Reading a Nanobody Interface, Swap by Swap

The target is a DUF493 domain-containing protein from Flavobacteriales: MADIVETNHNNPEEFYKSLKEKLESQHNFPEEYLFKFIVPGDSEKITEILRVFDGLKYTLSNRESSKGKYTSVSLQCFVMDADQVIDIYQKVAKIENVMML

The binder is a nanobody that starts as: QVQLQESGGGLVQAGGSLRLSCTTSGRTSSIYVTSWFRQAPGEEREFVGAISWGFFSTYYADSVKGRFTISRDNAKNTFYLQMNSLKTEDTAVYYCAAAVNLPTLDDPEDYDYWGQGTQVTVSS

The two are predicted to dock like this:
Amino acid sequence: MADIVETNHNNPEEFYKSLKEKLESQHNFPEEYLFKFIVPGDSEKITEILRVFDGLKYTLSNRESSKGKYTSVSLQCFVMDADQVIDIYQKVAKIENVMML
Amino acid sequence: QVQLQESGGGLVQAGGSLRLSCTTSGRTSSIYVTSWFRQAPGEEREFVGAISWGFFSTYYADSVKGRFTISRDNAKNTFYLQMNSLKTEDTAVYYCAAAVNLPTLDDPEDYDYWGQGTQVTVSS
């Protein structure tokens, strides 16, 4: 928590409800969805994120910053509906020091 | 495209506080992340902190954690950098920047749009 300060929105339940509506209006599920995260450069967080995706088929790509302090992580994953996307986000949100994009 | 403009810089005594603003305009719907950088004379631009637009997640450099806070006012298309417990080493030109593609946070080349900068001077 000290290195990454997570979301400052006041009501997570309302946030995810609004996100679901946006996802349903902007996507035609099932389809490929791109999850994007930023983590500290100590790969431990990438492993924790990947456990959320256990059992799913995904393509992982990542890129370290030039000084090695941060890593951007992209996971392209075929998802069946907006509820699956939200479930993944909610699980990743429990991991400390992960910036969700 | 996207325009960014900083304001709020100035002279402040060590231990004091200052709030910088970054106003965004144009095609802001494409922004993933906005960040603050700073640059002291003779040094590279240094990452200060970032806020994501989709989730409002914040991230801070170690040198400013616990002292600086980034927030966003949705109604005004403005972010703030609240700087508390200022030190003379915080003296720099502060820039806001926006990325429309996935950045790695502390690499300036990942940011597509930049403000002109605002000077912050912390006196002892």

The site on the target includes strand residues K36, I38, R63 and Y70, a polar loop around S65 and S66, and the hydrophobic tail M99, M100 and L101, along with helix residues F15, L19 and Y89. Numbering runs sequentially along each chain and follows no antibody scheme.

All structures here are models, and the effects on binding are estimates that no experiment has tested. Each variant carries one or more swaps in the binder and is compared with the incumbent, the best design so far, from which it is made.

1. Q: What does D106->I do in CDR3? A: It is computed to be neutral, so the start remains the incumbent. Aspartate hydrogen-bonds to target S65 and rests against Y70. Isoleucine cannot form that bond but lies against target K69 and Y70, and a few contacts change elsewhere. Added nonpolar contact may offset the lost bond.

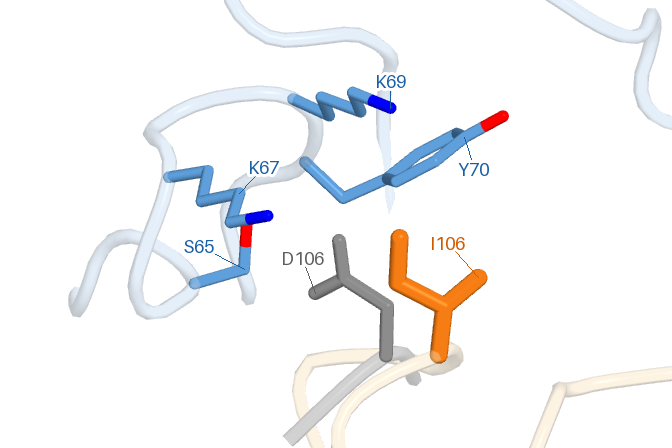
D106->I with target S65, K69 and Y70, showing the old side chain in gray, the new one in orange and target residues in blue. Each close-up shows one of several predicted models, with close polar atoms joined by dashes; only those that persist from model to model count as bonds in the text.

2. Q: How does S57->L fare in CDR2? A: This swap is computed to be unfavorable. Serine touches target M99, and leucine reaches M100 as well. Elsewhere, however, binder F47 leaves target Y70, and binder D107 loses its packing against target S65 and S66. The extra bulk may disturb the wider fit.

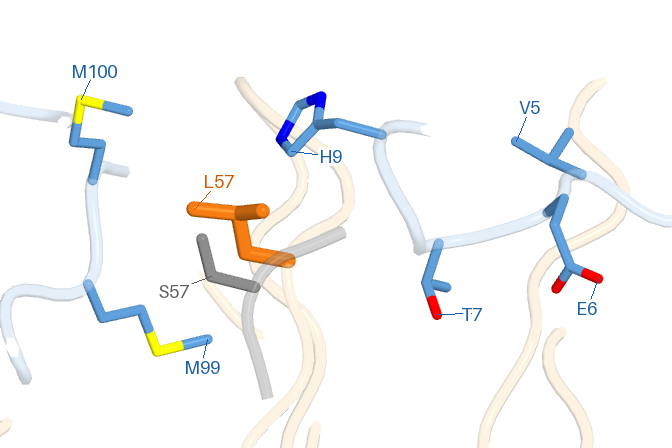
S57->L with target H9, M99 and M100.

3. Q: What follows from S52->K, also in CDR2? A: The result is computed to be strongly unfavorable. Serine hydrogen-bonds to the backbone of target M100 and touches L101, whereas the lysine variant cannot be placed reliably on the target. A positive charge beside this hydrophobic tail is a plausible cause.

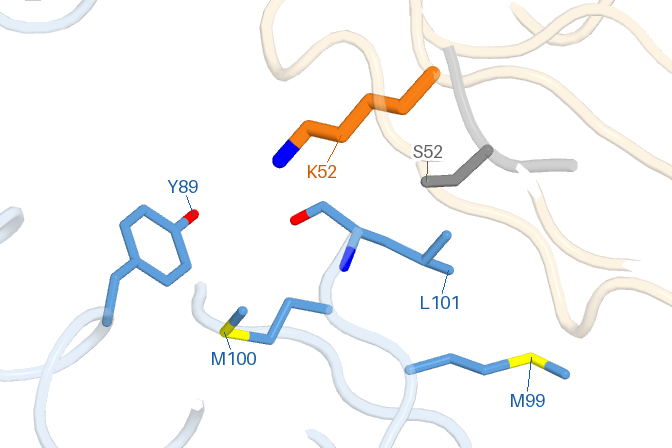
S52->K with target Y89, M99, M100 and L101.

4. Q: Does the neighboring swap I51->T matter? A: Its effect is computed to be negligible, and it is not kept. Isoleucine and threonine each only graze target M99, so making this side chain smaller and more polar probably changes little that the target meets.

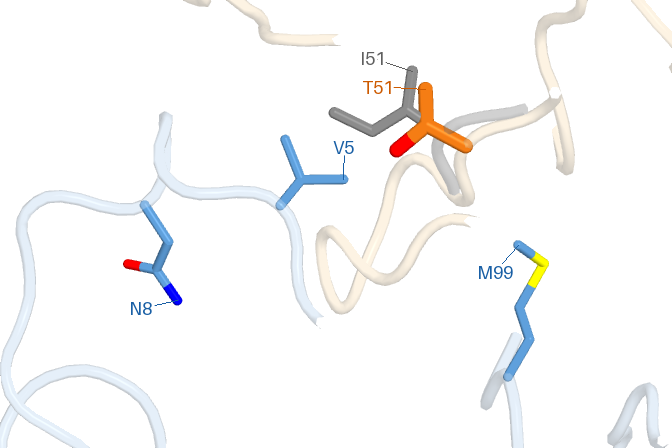
I51->T with target V5, N8 and M99.

5. Q: What happens when S52->A removes a CDR2 hydroxyl? A: The change is computed to be neutral, and the incumbent stays. Alanine gives up the hydrogen bond to target M100 and the contact with L101, settling against M99. That bond appears dispensable, so its loss alone is unlikely to explain the lysine result.

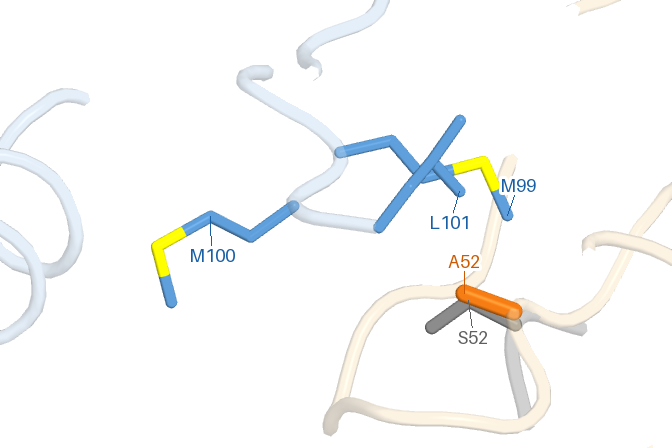
S52->A with target M99, M100 and L101.

6. Q: And T104->A, in CDR3? A: Trimming this side chain is computed to be unfavorable. Threonine lies along target R63, E64 and S65, while alanine reaches only S65. The small branched residue seems to fill a space that a methyl group leaves partly empty.

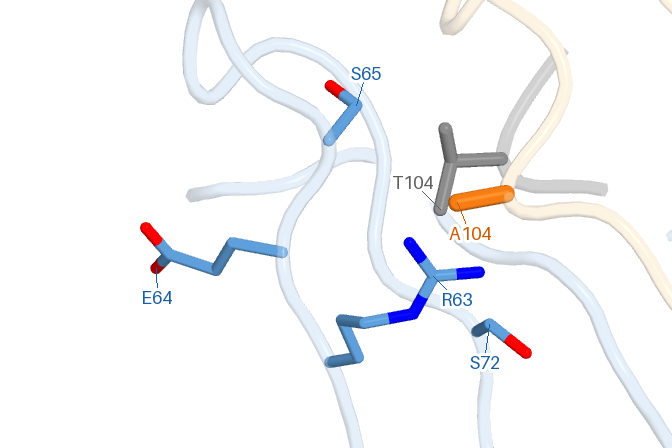
T104->A with target R63, E64, S65 and S72.

7. Q: What about T104->I together with L105->F in CDR3? A: The pair is computed to be strongly unfavorable. In the incumbent, threonine follows target R63 through S65, and leucine nestles among target I38, Y70 and M99. The variant yields no trustworthy bound arrangement. Crowding is possible, but neither swap can be blamed alone.

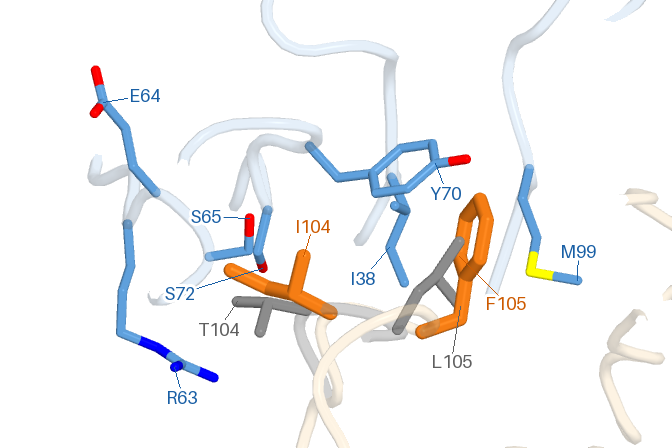
T104->I and L105->F with target I38, R63, S65, Y70 and M99.

8. Q: How does CDR3 respond to T104->W alone? A: Tryptophan is computed to be highly unfavorable. With no dependable model of the complex, we cannot see what replaces threonine's contacts with target R63, E64 and S65. Taken with alanine, the result suggests a narrow range of acceptable sizes.

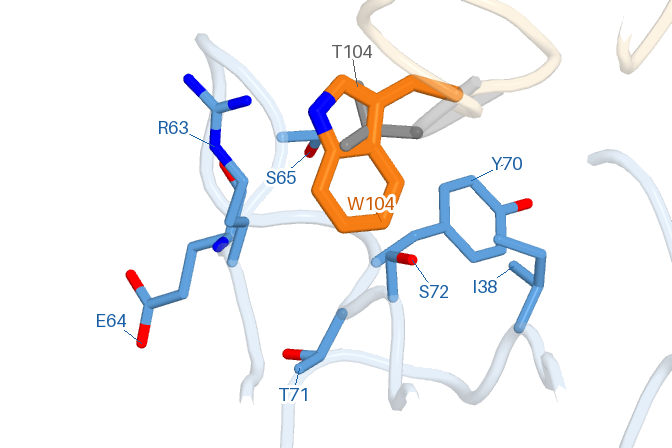
T104->W with target R63, E64, S65 and Y70.

9. Q: What comes of G54->L in CDR2? A: It is computed to be favorable, and this variant becomes the incumbent. Glycine, having no side chain, merely brushes target F15. Leucine reaches target L19 on a helix, and covering that hydrophobic surface probably accounts for the gain.

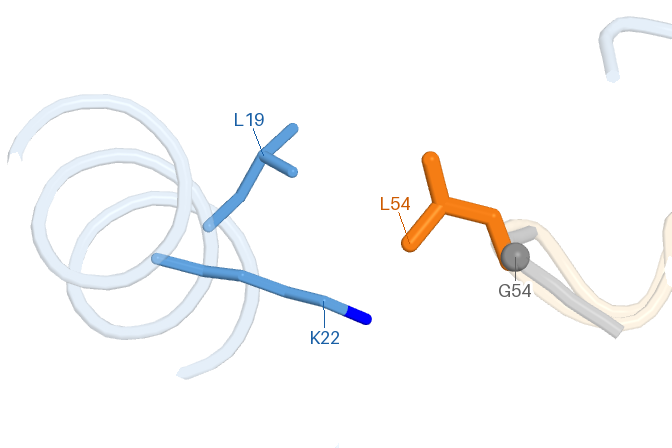
G54->L with target L19 and K22.

10. Q: Suppose L54->F in CDR2 comes with D107->T in CDR3? A: Together they are computed to be unfavorable. Phenylalanine loses leucine's contact with target L19 and only skims F15 and K22. Threonine preserves aspartate's hydrogen bonding to target S66, but not its packing against S65 and S66. Either loss could matter.

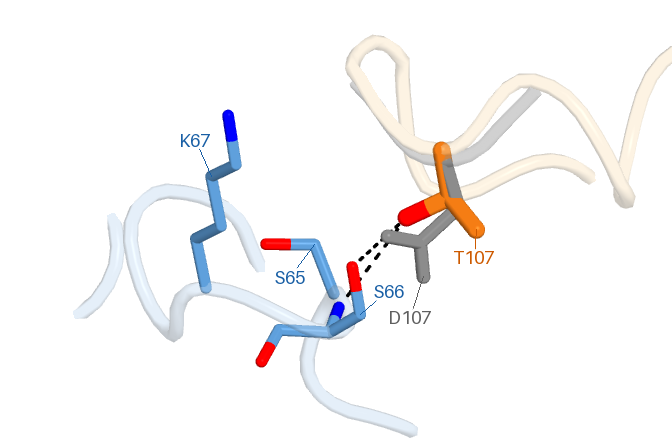
D107->T with target S65, S66 and K67.

11. Q: How does S52->K behave now that CDR2 carries L54? A: Again it is computed to be strongly unfavorable. Serine here touches target M99 and bonds to the backbone of M100, while the lysine variant has no credible placement. The repeat suggests a mismatch that holds with either glycine or leucine at binder position 54.

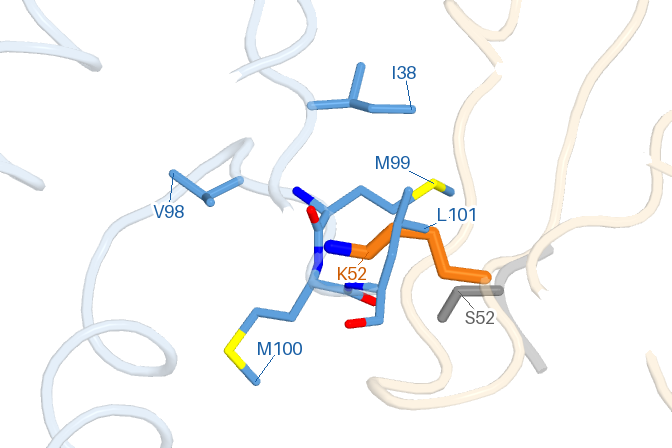
S52->K, laid onto the earlier design's pose, with target M99, M100 and L101.

12. Q: What if S52->L in CDR2 accompanies D107->S in CDR3? A: The combination is computed to be neutral and is not carried forward. Leucine keeps contact with target M99 and trades the M100 hydrogen bond for contact with L101. Binder S107 retains only the bond to target S66's backbone. Gains and losses elsewhere may balance, but leucine's fit suggests that size alone is not lysine's problem.

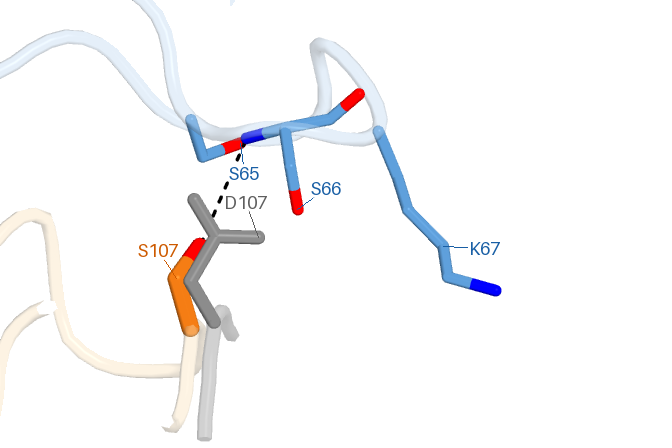
D107->S with target S65, S66 and K67.

13. Q: What is the effect of S57->D in CDR2? A: Aspartate is computed to be favorable and joins L54 in the incumbent. It keeps serine's contact with target M99 and adds a hydrogen bond to the backbone of M100, while binder Y59 gains contact with target I38. Even a hydrophobic stretch has polar backbone groups, which may be why aspartate suits a position where leucine does not.

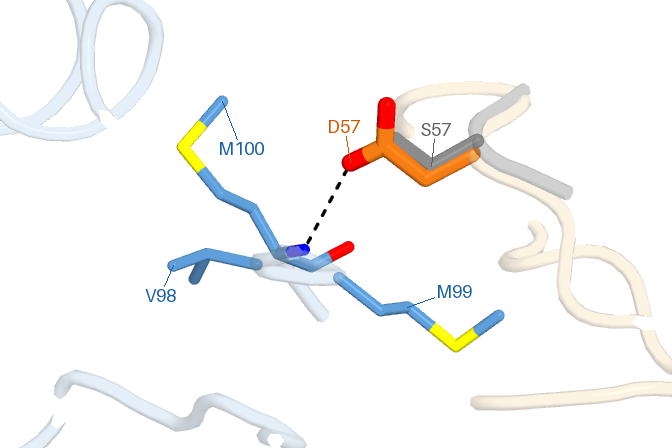
S57->D with target V98, M99 and M100.

14. Q: Where does L105->G in CDR3 lead? A: The outcome is computed to be strongly unfavorable. Leucine sits among target I38, Y70 and M99, whereas glycine scarcely reaches I38. The binder shifts, gaining hydrogen bonds to target V5 and T7 but losing, among other contacts, the salt bridge from its D62 to target K69. Leucine probably acts as a hydrophobic anchor.

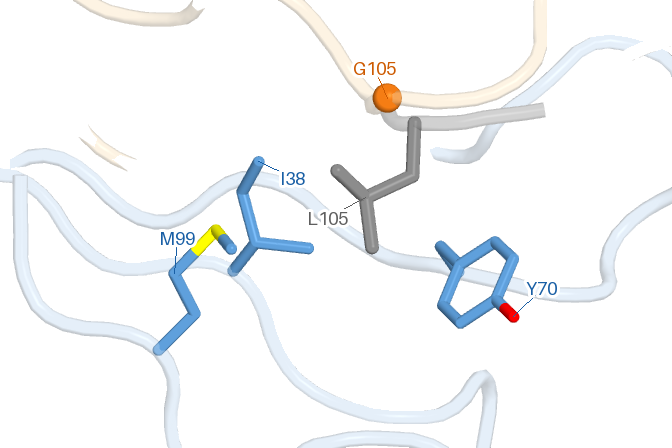
L105->G with target I38, Y70 and M99.

15. Q: How do L54->T and D57->E fare together in CDR2? A: They are computed to be unfavorable. Threonine only grazes target F15 and L19, giving up leucine's packing on L19. Glutamate keeps the contact with target M99 and the bond to M100's backbone, though binder Y59 leaves target I38. Lost hydrophobic contact is a likely cause, but the two swaps are not separated.

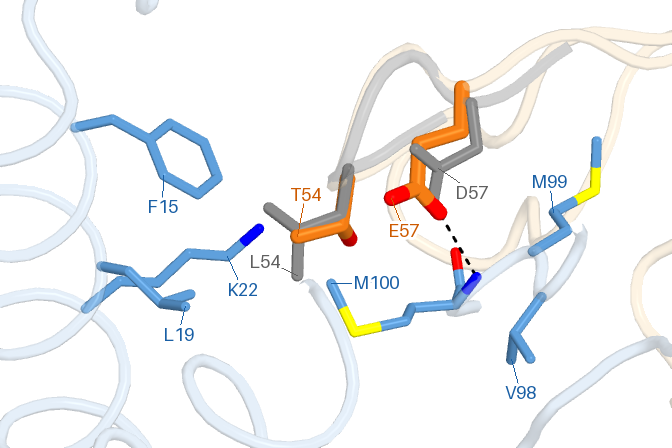
L54->T and D57->E with target F15, L19, M99 and M100.

16. Q: And L54->Q with F56->Y, in the same loop? A: This variant is computed to be level with the incumbent, which stays. Glutamine exchanges packing on target L19 for a hydrogen bond to K22, and the aromatic contact moves from target T7 to V5. Binder Y32 also gains a bond to target K36. Polar contacts may be compensating for the missing leucine.

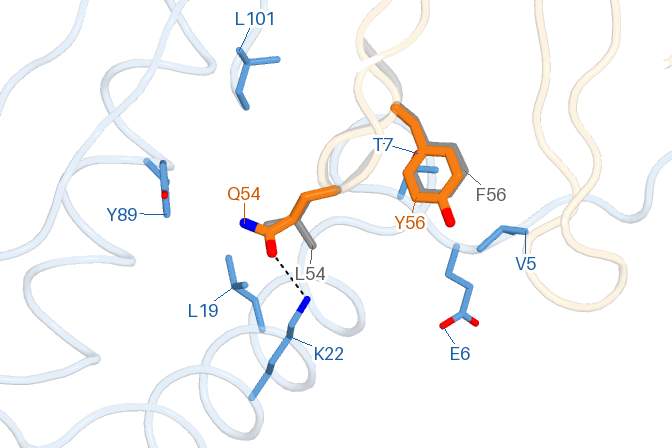
L54->Q and F56->Y with target V5, T7, L19 and K22.

17. Q: What do L102->P and P103->D bring to CDR3? A: Their joint effect is computed to be highly unfavorable. Binder position 102 loses its packing on target K36 and S72 and redirects its backbone hydrogen bond from R63 to K36. Position 103 keeps its backbone bond to target S72 and gains salt bridges with K36 and R63, yet binder T104 and D107 lose contacts. Moving a proline may distort the loop more than charge pairing can repay.

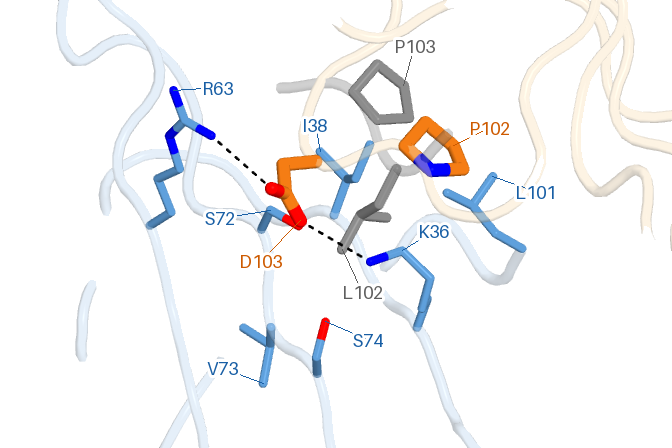
L102->P and P103->D with target K36, R63 and S72.

18. Q: What happens with D106->N plus D110->Y in CDR3? A: The pair is computed to be strongly unfavorable. Asparagine loses the hydrogen bond to target S65 and hardly meets Y70. Tyrosine rests against target R63 but cannot reproduce aspartate's salt bridge, and some CDR2 and framework contacts disappear. Since D106->I is tolerated in the starting design, suspicion falls on the lost salt bridge, though no variant isolates it.

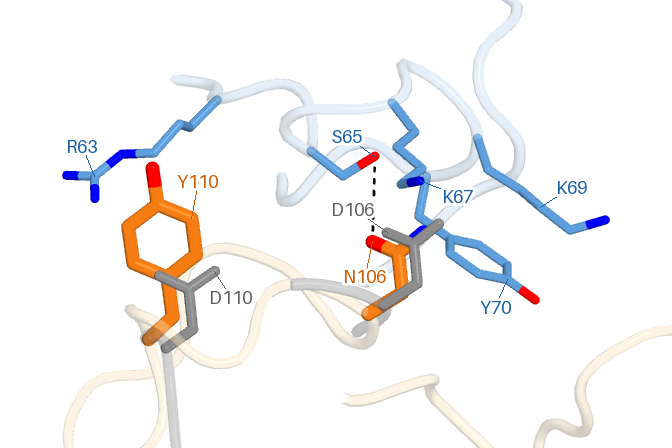
D106->N and D110->Y with target R63, S65 and Y70.

19. Q: How about Y32->L in CDR1 with W53->A in CDR2? A: These swaps are computed to be favorable, and both enter the incumbent. Tyrosine lies against target K36, while leucine only brushes K36 and L101. Neither residue at binder position 53 holds a lasting target contact, so local contacts do not explain the gain. Elsewhere, binder L54 now meets target F15, and binder L102 and P103 meet target I38. Perhaps smaller side chains let the loops settle, but neither swap earns the credit alone.

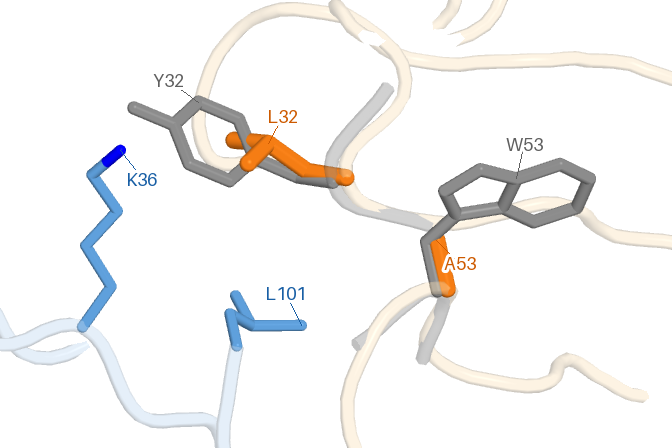
Y32->L and W53->A with target K36 and L101.

The best design overall carries Y32->L, W53->A, G54->L and S57->D. It is computed to be far more favorable than the start, with a confidently predicted interface: QVQLQESGGGLVQAGGSLRLSCTTSGRTSSILVTSWFRQAPGEEREFVGAISALFFDTYYADSVKGRFTISRDNAKNTFYLQMNSLKTEDTAVYYCAAAVNLPTLDDPEDYDYWGQGTQVTVSS

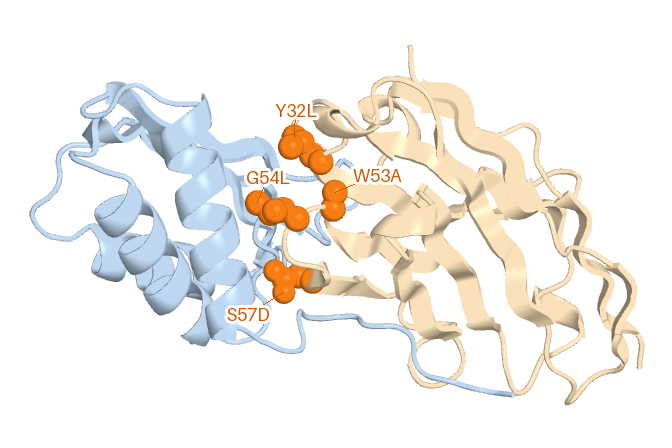
The final complex, with the target in pale blue, the binder in pale orange and side chains that differ from the start as orange spheres.

What, then, does this target want? In CDR2, the predictions favor leucine at 54 facing the target's F15 and L19, and aspartate at 57 bonding to the backbone of target M100. The binder's aromatic F55 and Y59 make broad modeled contacts, though no swap tests them. Position 52 accepts serine, alanine or, in a paired swap, leucine. Smaller residues at 32 and 53 are favored as a pair.

In CDR3, the predictions favor a compact threonine at 104 and leucine at 105 against target I38, Y70 and M99. Paired swaps also support, less directly, keeping binder L102 and P103 and an acidic residue at 110 opposite target R63. Binder positions 106 and 107 allow some variation along the target's polar loop. The predictions argue against lysine at binder position 52, leucine at 57, alanine or tryptophan at 104, and stripping the side chain from 105.